# Designing a minibinder for a Marinilabiliaceae HEAT repeat-containing protein

Target sequence, possibly one domain of the protein: MNGEVEYFYDMNEEELFQKIESCNSKQQALFLAGHIAKNKPLIELIFALMEDPKHKKAWKAAWVLDHIYQDNPNLINTYVNKMINLFMLSDNDSTRRILGKLLSFYDITEKVDGNFVNTCFDLLQHESVAVAVKVHAMQLLFNISQTYPELRAELKLIIEEQTNNNTIAFKARAKRLLRKL

Starting binder: MKKKEDREEIEKLFNEIQKYVKELPEKNPNSSIYLPAPLRTYKRLAKKNGNIKAVLEAAKDFYRYVKAEYRKYKR

Structure prediction before any mutation:
């Protein structure tokens, strides 16, 4: 297995995209993530894929990135600002879900501005947004509210409004956060 | 009706908040009062005719916060 990837990083963006898109199982994604993690230029290329408008379906790149994070977060720590920007610009629910989860593990308070906060509130309130994205937006706003307590009243009212007629997953996260608000 | 009075009060409050928000810088690293989202959110929640009293109380708290920040900024 290890010897098969020693021909290293000559892979271009399109070749990497094709390898990522061929992943159809967790085991395949973990295998690819393990090889990408050993080659920093390939990590950079994952971010280039997600930023490229012609690869709008590259949510699997975020999925591979999530596996790299789970194995060695230190490889991802320097890309928090890129993840913030991609989260803000993405119109893909799968990419936003994964990036929102990853960002919730970092203290991003001093790296974000009011536009990020407003986007998280908009995502939480928008009827067409996937529930998993809303759950992470709620968590991100809660994390930021530890430094900016003036956000707590707004967040509480929105969570209470949104909890009615929502999923078990949403209600469970809402219950935990409302206790602390 | 009490709900009508609350709506009239909250609309007056929104106008007062808007005046202060317009005069503050768009960014303040020490607070989120320069963010338009709280005012926009409270306006939306008030329209839904849900718990307008809770929205009114939250907006009153926000207004007190904005006034305190305005006084600090104009200093």

All structures and outcomes here are computed, and nothing said about binding has been measured.

## The binder's helices 2 and 3

Q: Binder Ser32, in helix 2, touches and hydrogen-bonds to target Glu150. What does p.Ser32Gln do?

A: It is predicted to be neutral, so the starting design remains the current lead. Gln32 makes no lasting contact, but binder Tyr34 now meets Glu150, perhaps compensating.

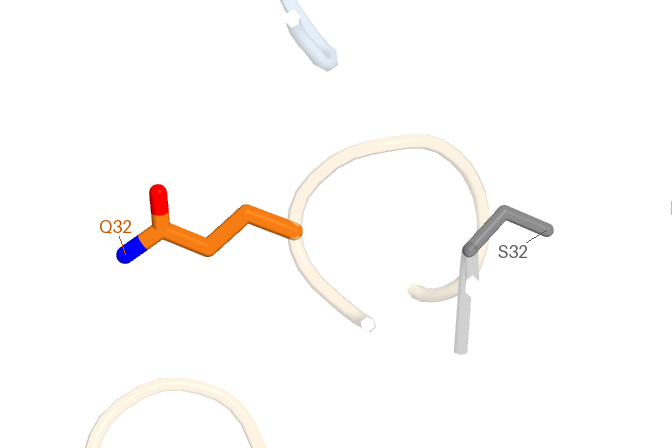
p.Ser32Gln, old binder overlaid on the new pose, with old side chains gray, new ones orange and target residues blue (none near enough here). These views use one predicted model apiece and draw its polar contacts as dashes; only those that persist from model to model count as bonds in the text.

Q: Binder Arg44, in helix 3, hydrogen-bonds to target Gln125 and forms a salt bridge with Glu161. How does p.Arg44Phe fare?

A: It underperforms in silico and yields no reliable pose. A phenyl ring can supply neither polar interaction, which probably explains the loss.

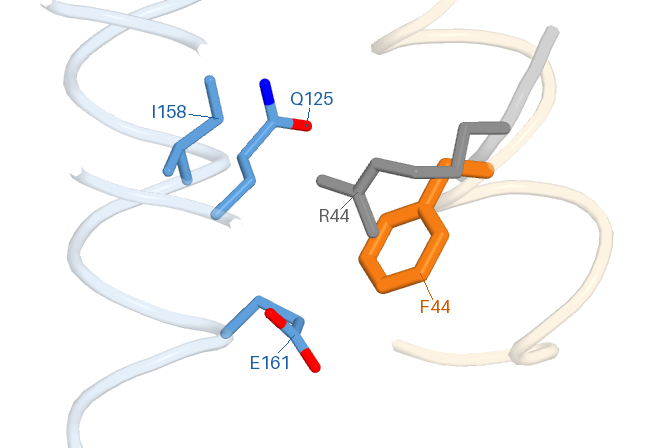
p.Arg44Phe with target Gln125, Ile158 and Glu161.

Q: In helix 3, binder Thr41 hydrogen-bonds to target Glu154 and touches Ile158, while Tyr42 lies against Glu154 and Leu157. What about p.Thr41Arg with p.Tyr42Phe?

A: The pair is predicted to be beneficial and becomes the current lead. Arg41 hydrogen-bonds to target Asn118, rests on Phe121 and forms a salt bridge with Glu154, which Phe42 also touches. The binder shifts, gaining nonpolar contacts with target Leu151, Ala153 and Ile158 but losing others, including its Arg40 salt bridge to target Asp122. Charge pairing and added packing may both contribute, and neither mutation can be credited alone.

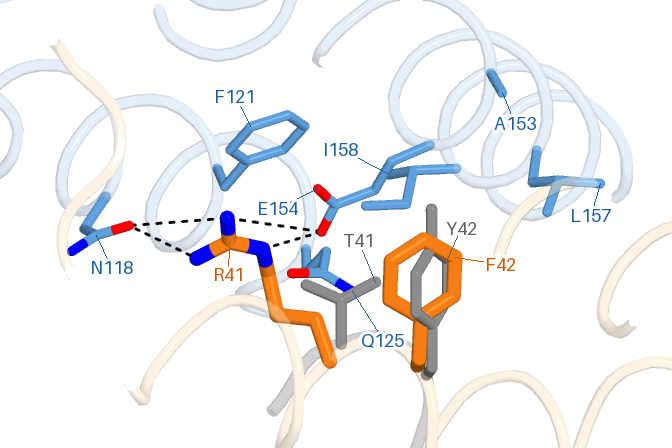
p.Thr41Arg and p.Tyr42Phe with target residues including Asn118, Phe121 and Glu154.

Q: Binder Asn30, in helix 2, only grazes target Tyr148. What follows from p.Asn30Gln?

A: This mutation is expected to help and is carried forward. The pose shifts, Gln30 has no persistent partner, and contacts with target Leu151 and Leu157 are lost, so the contacts do not explain the gain.

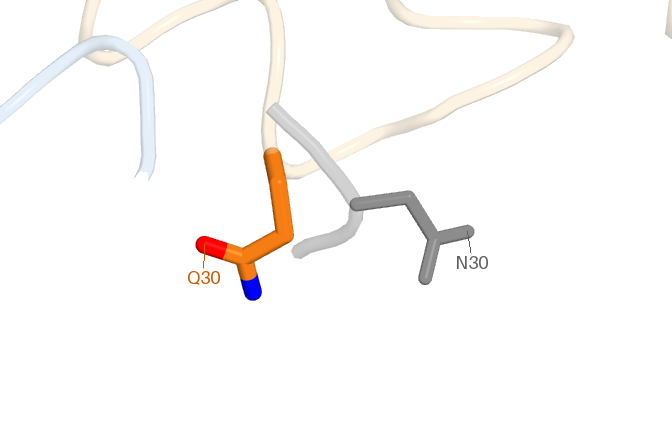
p.Asn30Gln, old binder overlaid on the new pose, with no target residue in range.

## Helix 3 and the loop beyond it

Q: Binder Arg41 engages target Asn118, Phe121 and Glu154. What is the effect of p.Arg41His?

A: It is predicted to be strongly deleterious, leaving the binder's placement uncertain. Histidine is shorter and mostly uncharged, and probably cannot link those three residues.

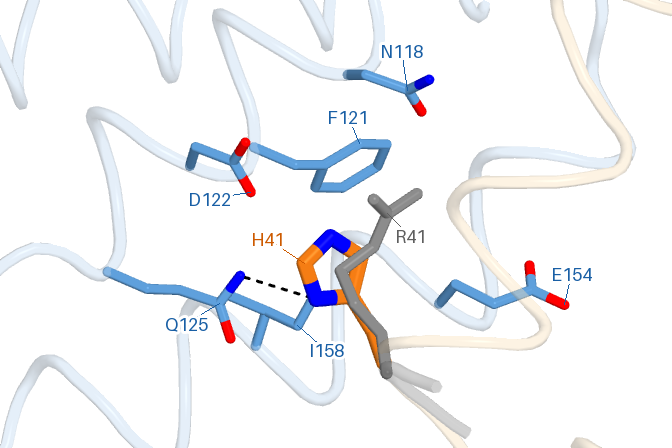
p.Arg41His with target residues including Asn118, Phe121 and Glu154.

Q: Binder Asn49, in the loop after helix 3, brushes target Leu157. How does p.Asn49Phe compare with the current lead?

A: It is far inferior by the score, with no dependable pose. Although leucine could suit a nonpolar partner, the ring may crowd this edge or disturb the loop.

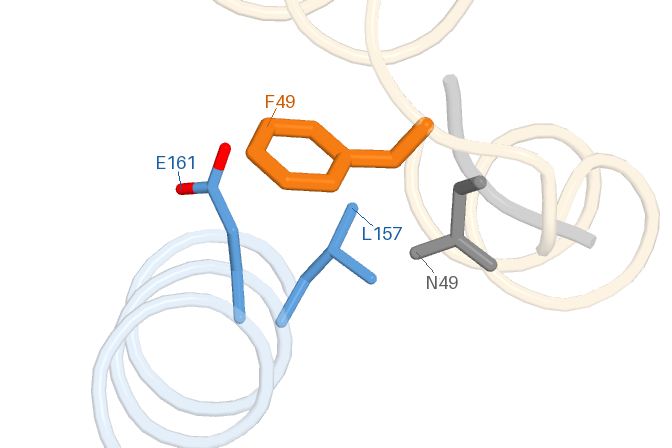
p.Asn49Phe with target Leu157 and Glu161.

Q: What happens when p.Arg41Met replaces the binder's link to target Asn118, Phe121 and Glu154?

A: The mutation is predicted to be tolerated, with no real gain, and the current lead stays. The binder adopts a different pose, with Met41 against target Ala153 and Glu154. Packing in this arrangement may offset the lost polar bonds.

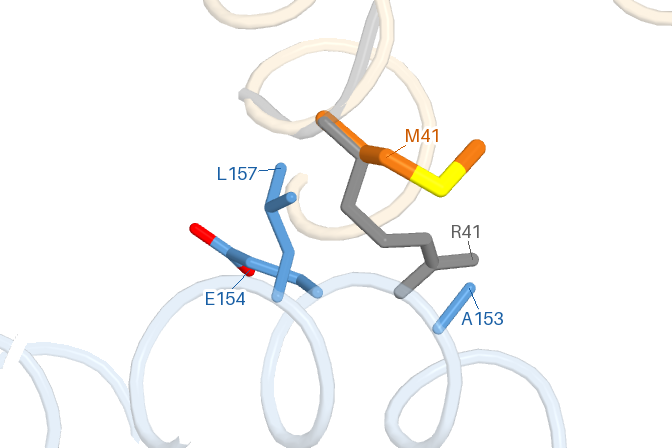
p.Arg41Met, old binder overlaid on the new pose, with target Ala153, Glu154 and Leu157.

Q: Binder Phe42 rests against target Glu154. Where does p.Phe42Val lead?

A: It is expected to hurt badly, and no convincing pose emerges. Valine is smaller and less suited to a helix, so it may leave a gap or unsettle helix 3.

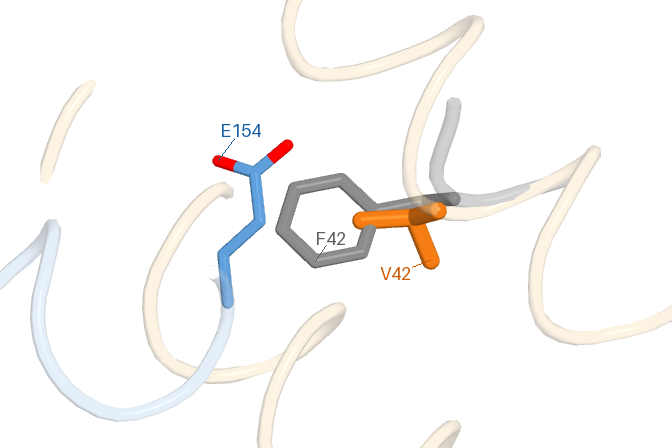
p.Phe42Val, overlaid on the earlier design's pose, with target Glu154.

Q: Binder Arg41 pairs with target Glu154 while contacting Asn118 and Phe121. What does p.Arg41Lys bring?

A: Lysine underperforms by a wide margin in silico, without a trustworthy pose. Positive charge alone seems insufficient, perhaps because arginine's flat guanidinium group can serve several partners at once.

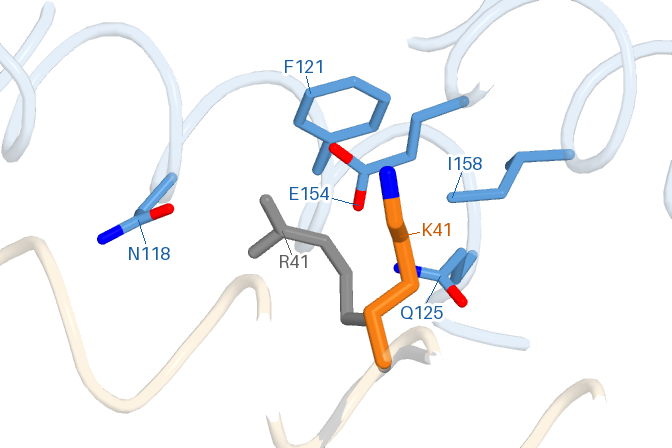
p.Arg41Lys with target residues including Asn118, Phe121 and Glu154.

## Helices 3 and 4 along the target's helical face

Q: Binder Ala54, in helix 4, makes marginal contact with target Leu157. What comes of p.Ala54Leu?

A: It is predicted to be neutral and is not kept. Leu54 reaches target Ala153, Lys156 and Leu157, and binder Val55, Glu57 and Ala58 also gain contacts. There appears to be room here, but more contact need not mean a better design.

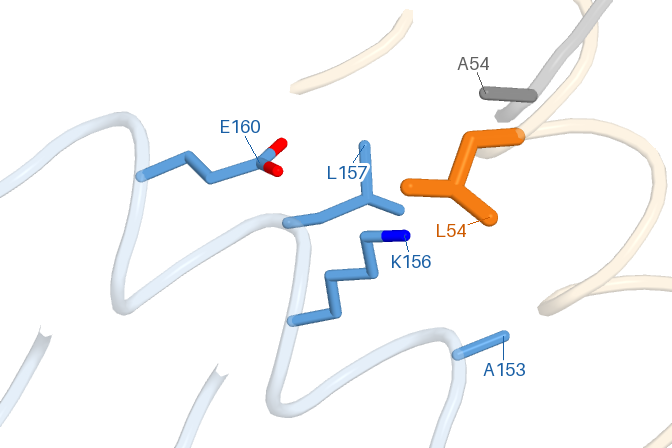
p.Ala54Leu with target Ala153, Lys156, Leu157 and Glu160.

Q: How does p.Arg41Gln fare at the binder position that spans target Asn118, Phe121 and Glu154?

A: The prediction is that it is highly damaging, and the pose is unresolved. Glutamine can hydrogen-bond, but it may be too short and polar to reproduce either arginine's network or methionine's packing.

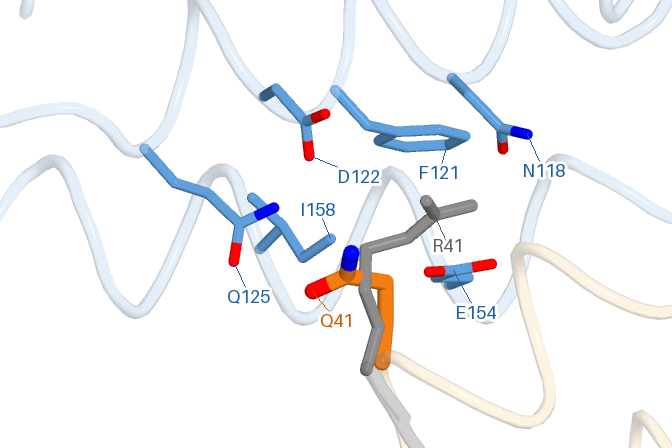
p.Arg41Gln with target residues including Asn118, Phe121 and Glu154.

Q: Binder Phe42 lies on target Glu154, and binder Lys48, also in helix 3, just reaches target Glu161. What do p.Phe42Asn and p.Lys48Asn do together?

A: They are predicted to be severely deleterious, with no credible pose. Losing the ring fits the valine result, but losing a positive charge near Glu161 could also matter, and this trial cannot separate them.

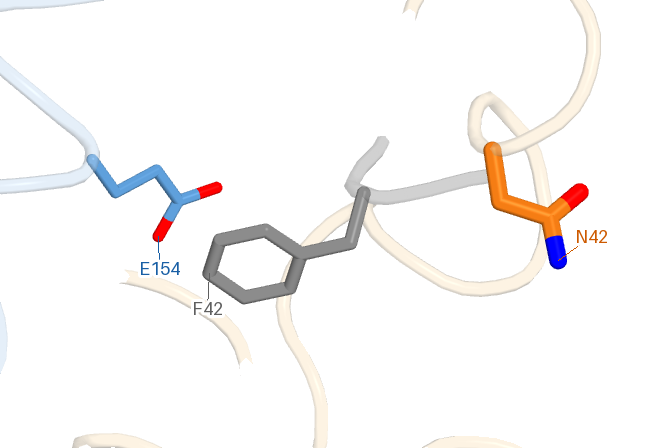
p.Phe42Asn, overlaid on the earlier design's pose, with target Glu154.

Q: Binder Arg44 still bonds to target Gln125 and Glu161. What is the outcome of p.Arg44Met?

A: The variant is inferior by the score. Met44 only skims Gln125, and both polar bonds disappear. As with phenylalanine, a nonpolar side chain seems a poor match for these partners.

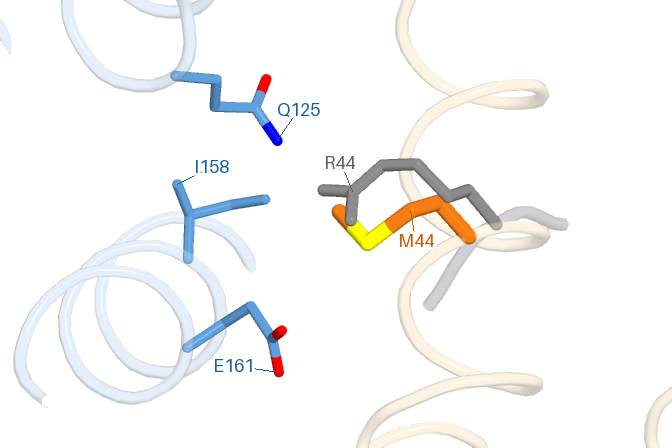
p.Arg44Met with target Gln125, Ile158 and Glu161.

Q: With binder Arg41 contacting target Asn118, Phe121 and Glu154, what does p.Arg41Asn change?

A: It is expected to hurt considerably. Asn41 hydrogen-bonds to Glu154 and touches Ile158, as threonine did. The binder shifts and regains starting contacts with target Asp122, Glu150 and Glu161, while its Tyr34 loses a backbone hydrogen bond with target Asn118. The regained contacts apparently cannot replace arginine's network.

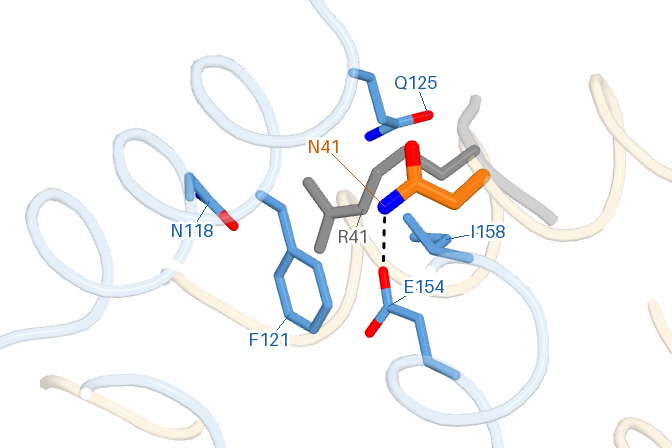
p.Arg41Asn with target residues including Asn118, Glu154 and Ile158.

Q: Binder Ala54 sits at the fringe of target Leu157. How does p.Ala54Ser perform?

A: It underperforms in silico. The pose shifts, though Ser54 keeps the same faint contact. Since leucine is tolerated, this spot may prefer a nonpolar residue that supports the helix.

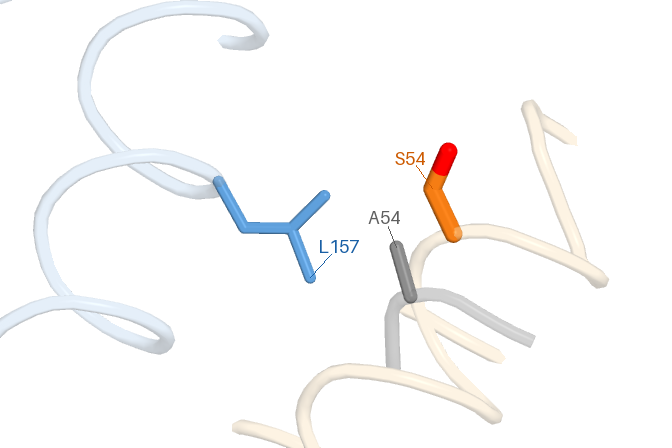
p.Ala54Ser with target Leu157.

Q: Binder Arg41 engages target Asn118, Phe121 and Glu154, and binder Leu45, one turn along, covers target Leu157 and Ile158. What about p.Arg41Ser with p.Leu45Tyr?

A: The combination is predicted to be very damaging and gives no clear pose. Serine lacks arginine's reach, and tyrosine may fit the nonpolar patch poorly. Either or both could be responsible.

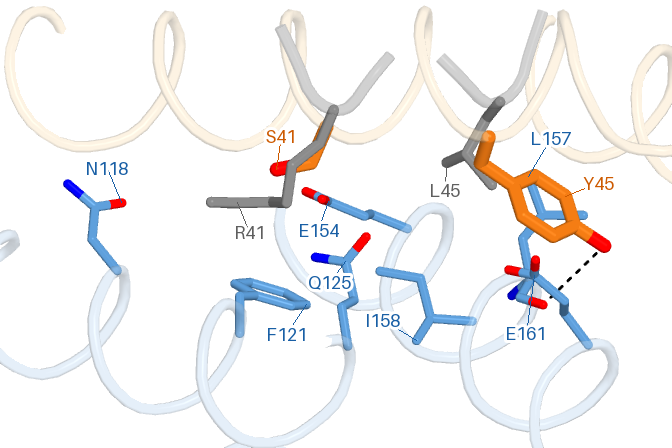
p.Arg41Ser and p.Leu45Tyr with target residues including Phe121, Glu154, Leu157 and Ile158.

## Helix 2 at the edge of the interface

Q: Binder Ser31 has no consistent contact with the target. What does p.Ser31Lys do?

A: It outperforms the current lead in silico and replaces it. Lys31 has no regular partner either, and the pose shifts, separating binder Tyr34 from target Gly114. Long-range attraction to this acidic surface is possible, but the contacts offer no explanation.

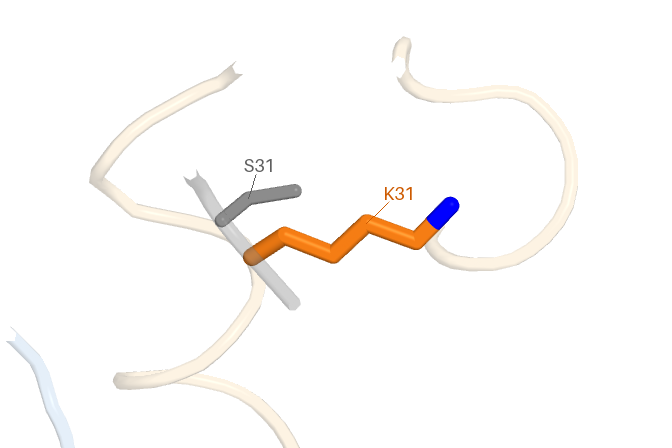
p.Ser31Lys, old binder overlaid on the new pose, with no target residue in range.

Q: Binder Tyr34 now lacks a stable target contact. What results from p.Tyr34Phe?

A: It is predicted to be advantageous and is kept. Phe34 settles against target Glu150, and binder Ile33 regains target Leu151. Removing the hydroxyl may let the ring sit closer without burying an unpaired polar group.

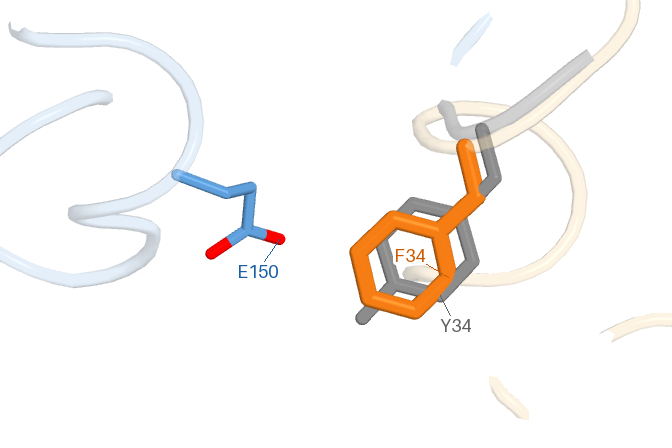
p.Tyr34Phe with target Glu150.

## What this target wants from a binder

The best design combines p.Asn30Gln, p.Ser31Lys, p.Tyr34Phe, p.Thr41Arg and p.Tyr42Phe. It is far superior to the start by the score, and its interface is predicted with confidence.

Final binder: MKKKEDREEIEKLFNEIQKYVKELPEKNPQKSIFLPAPLRRFKRLAKKNGNIKAVLEAAKDFYRYVKAEYRKYKR

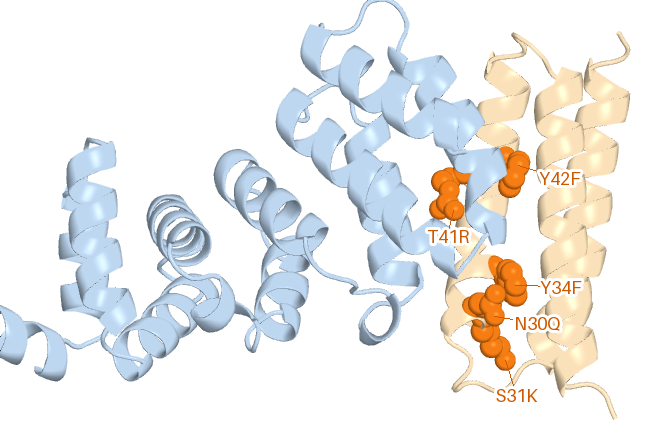
The final complex, with the target pale blue, the binder pale orange and the mutated side chains as orange spheres.

At the centre, the predictions favor arginine at binder position 41, linking target Asn118, Phe121 and Glu154, and an aromatic ring at 42 against Glu154. Binder Leu45 covers target Leu157 and Ile158, and binder Lys48 pairs with target Glu161, though neither was changed alone. Arginine is preferred at 44 over both nonpolar replacements, even though it is not among the final modelled contacts.

Around target Glu150, the predictions favor phenylalanine at binder position 34, alongside the binder's Phe62 and Tyr65. Binder Gln30 ends up hydrogen-bonding to Glu150 and touching Tyr148, while binder Ile33 packs against target Tyr148 and Leu151. Lysine is favored at 31 without a direct contact.

The predictions argue against histidine, lysine, glutamine or asparagine at binder position 41, where methionine only breaks even in another pose. They also disfavor valine at 42, phenylalanine or methionine at 44, phenylalanine at 49 and serine at 54.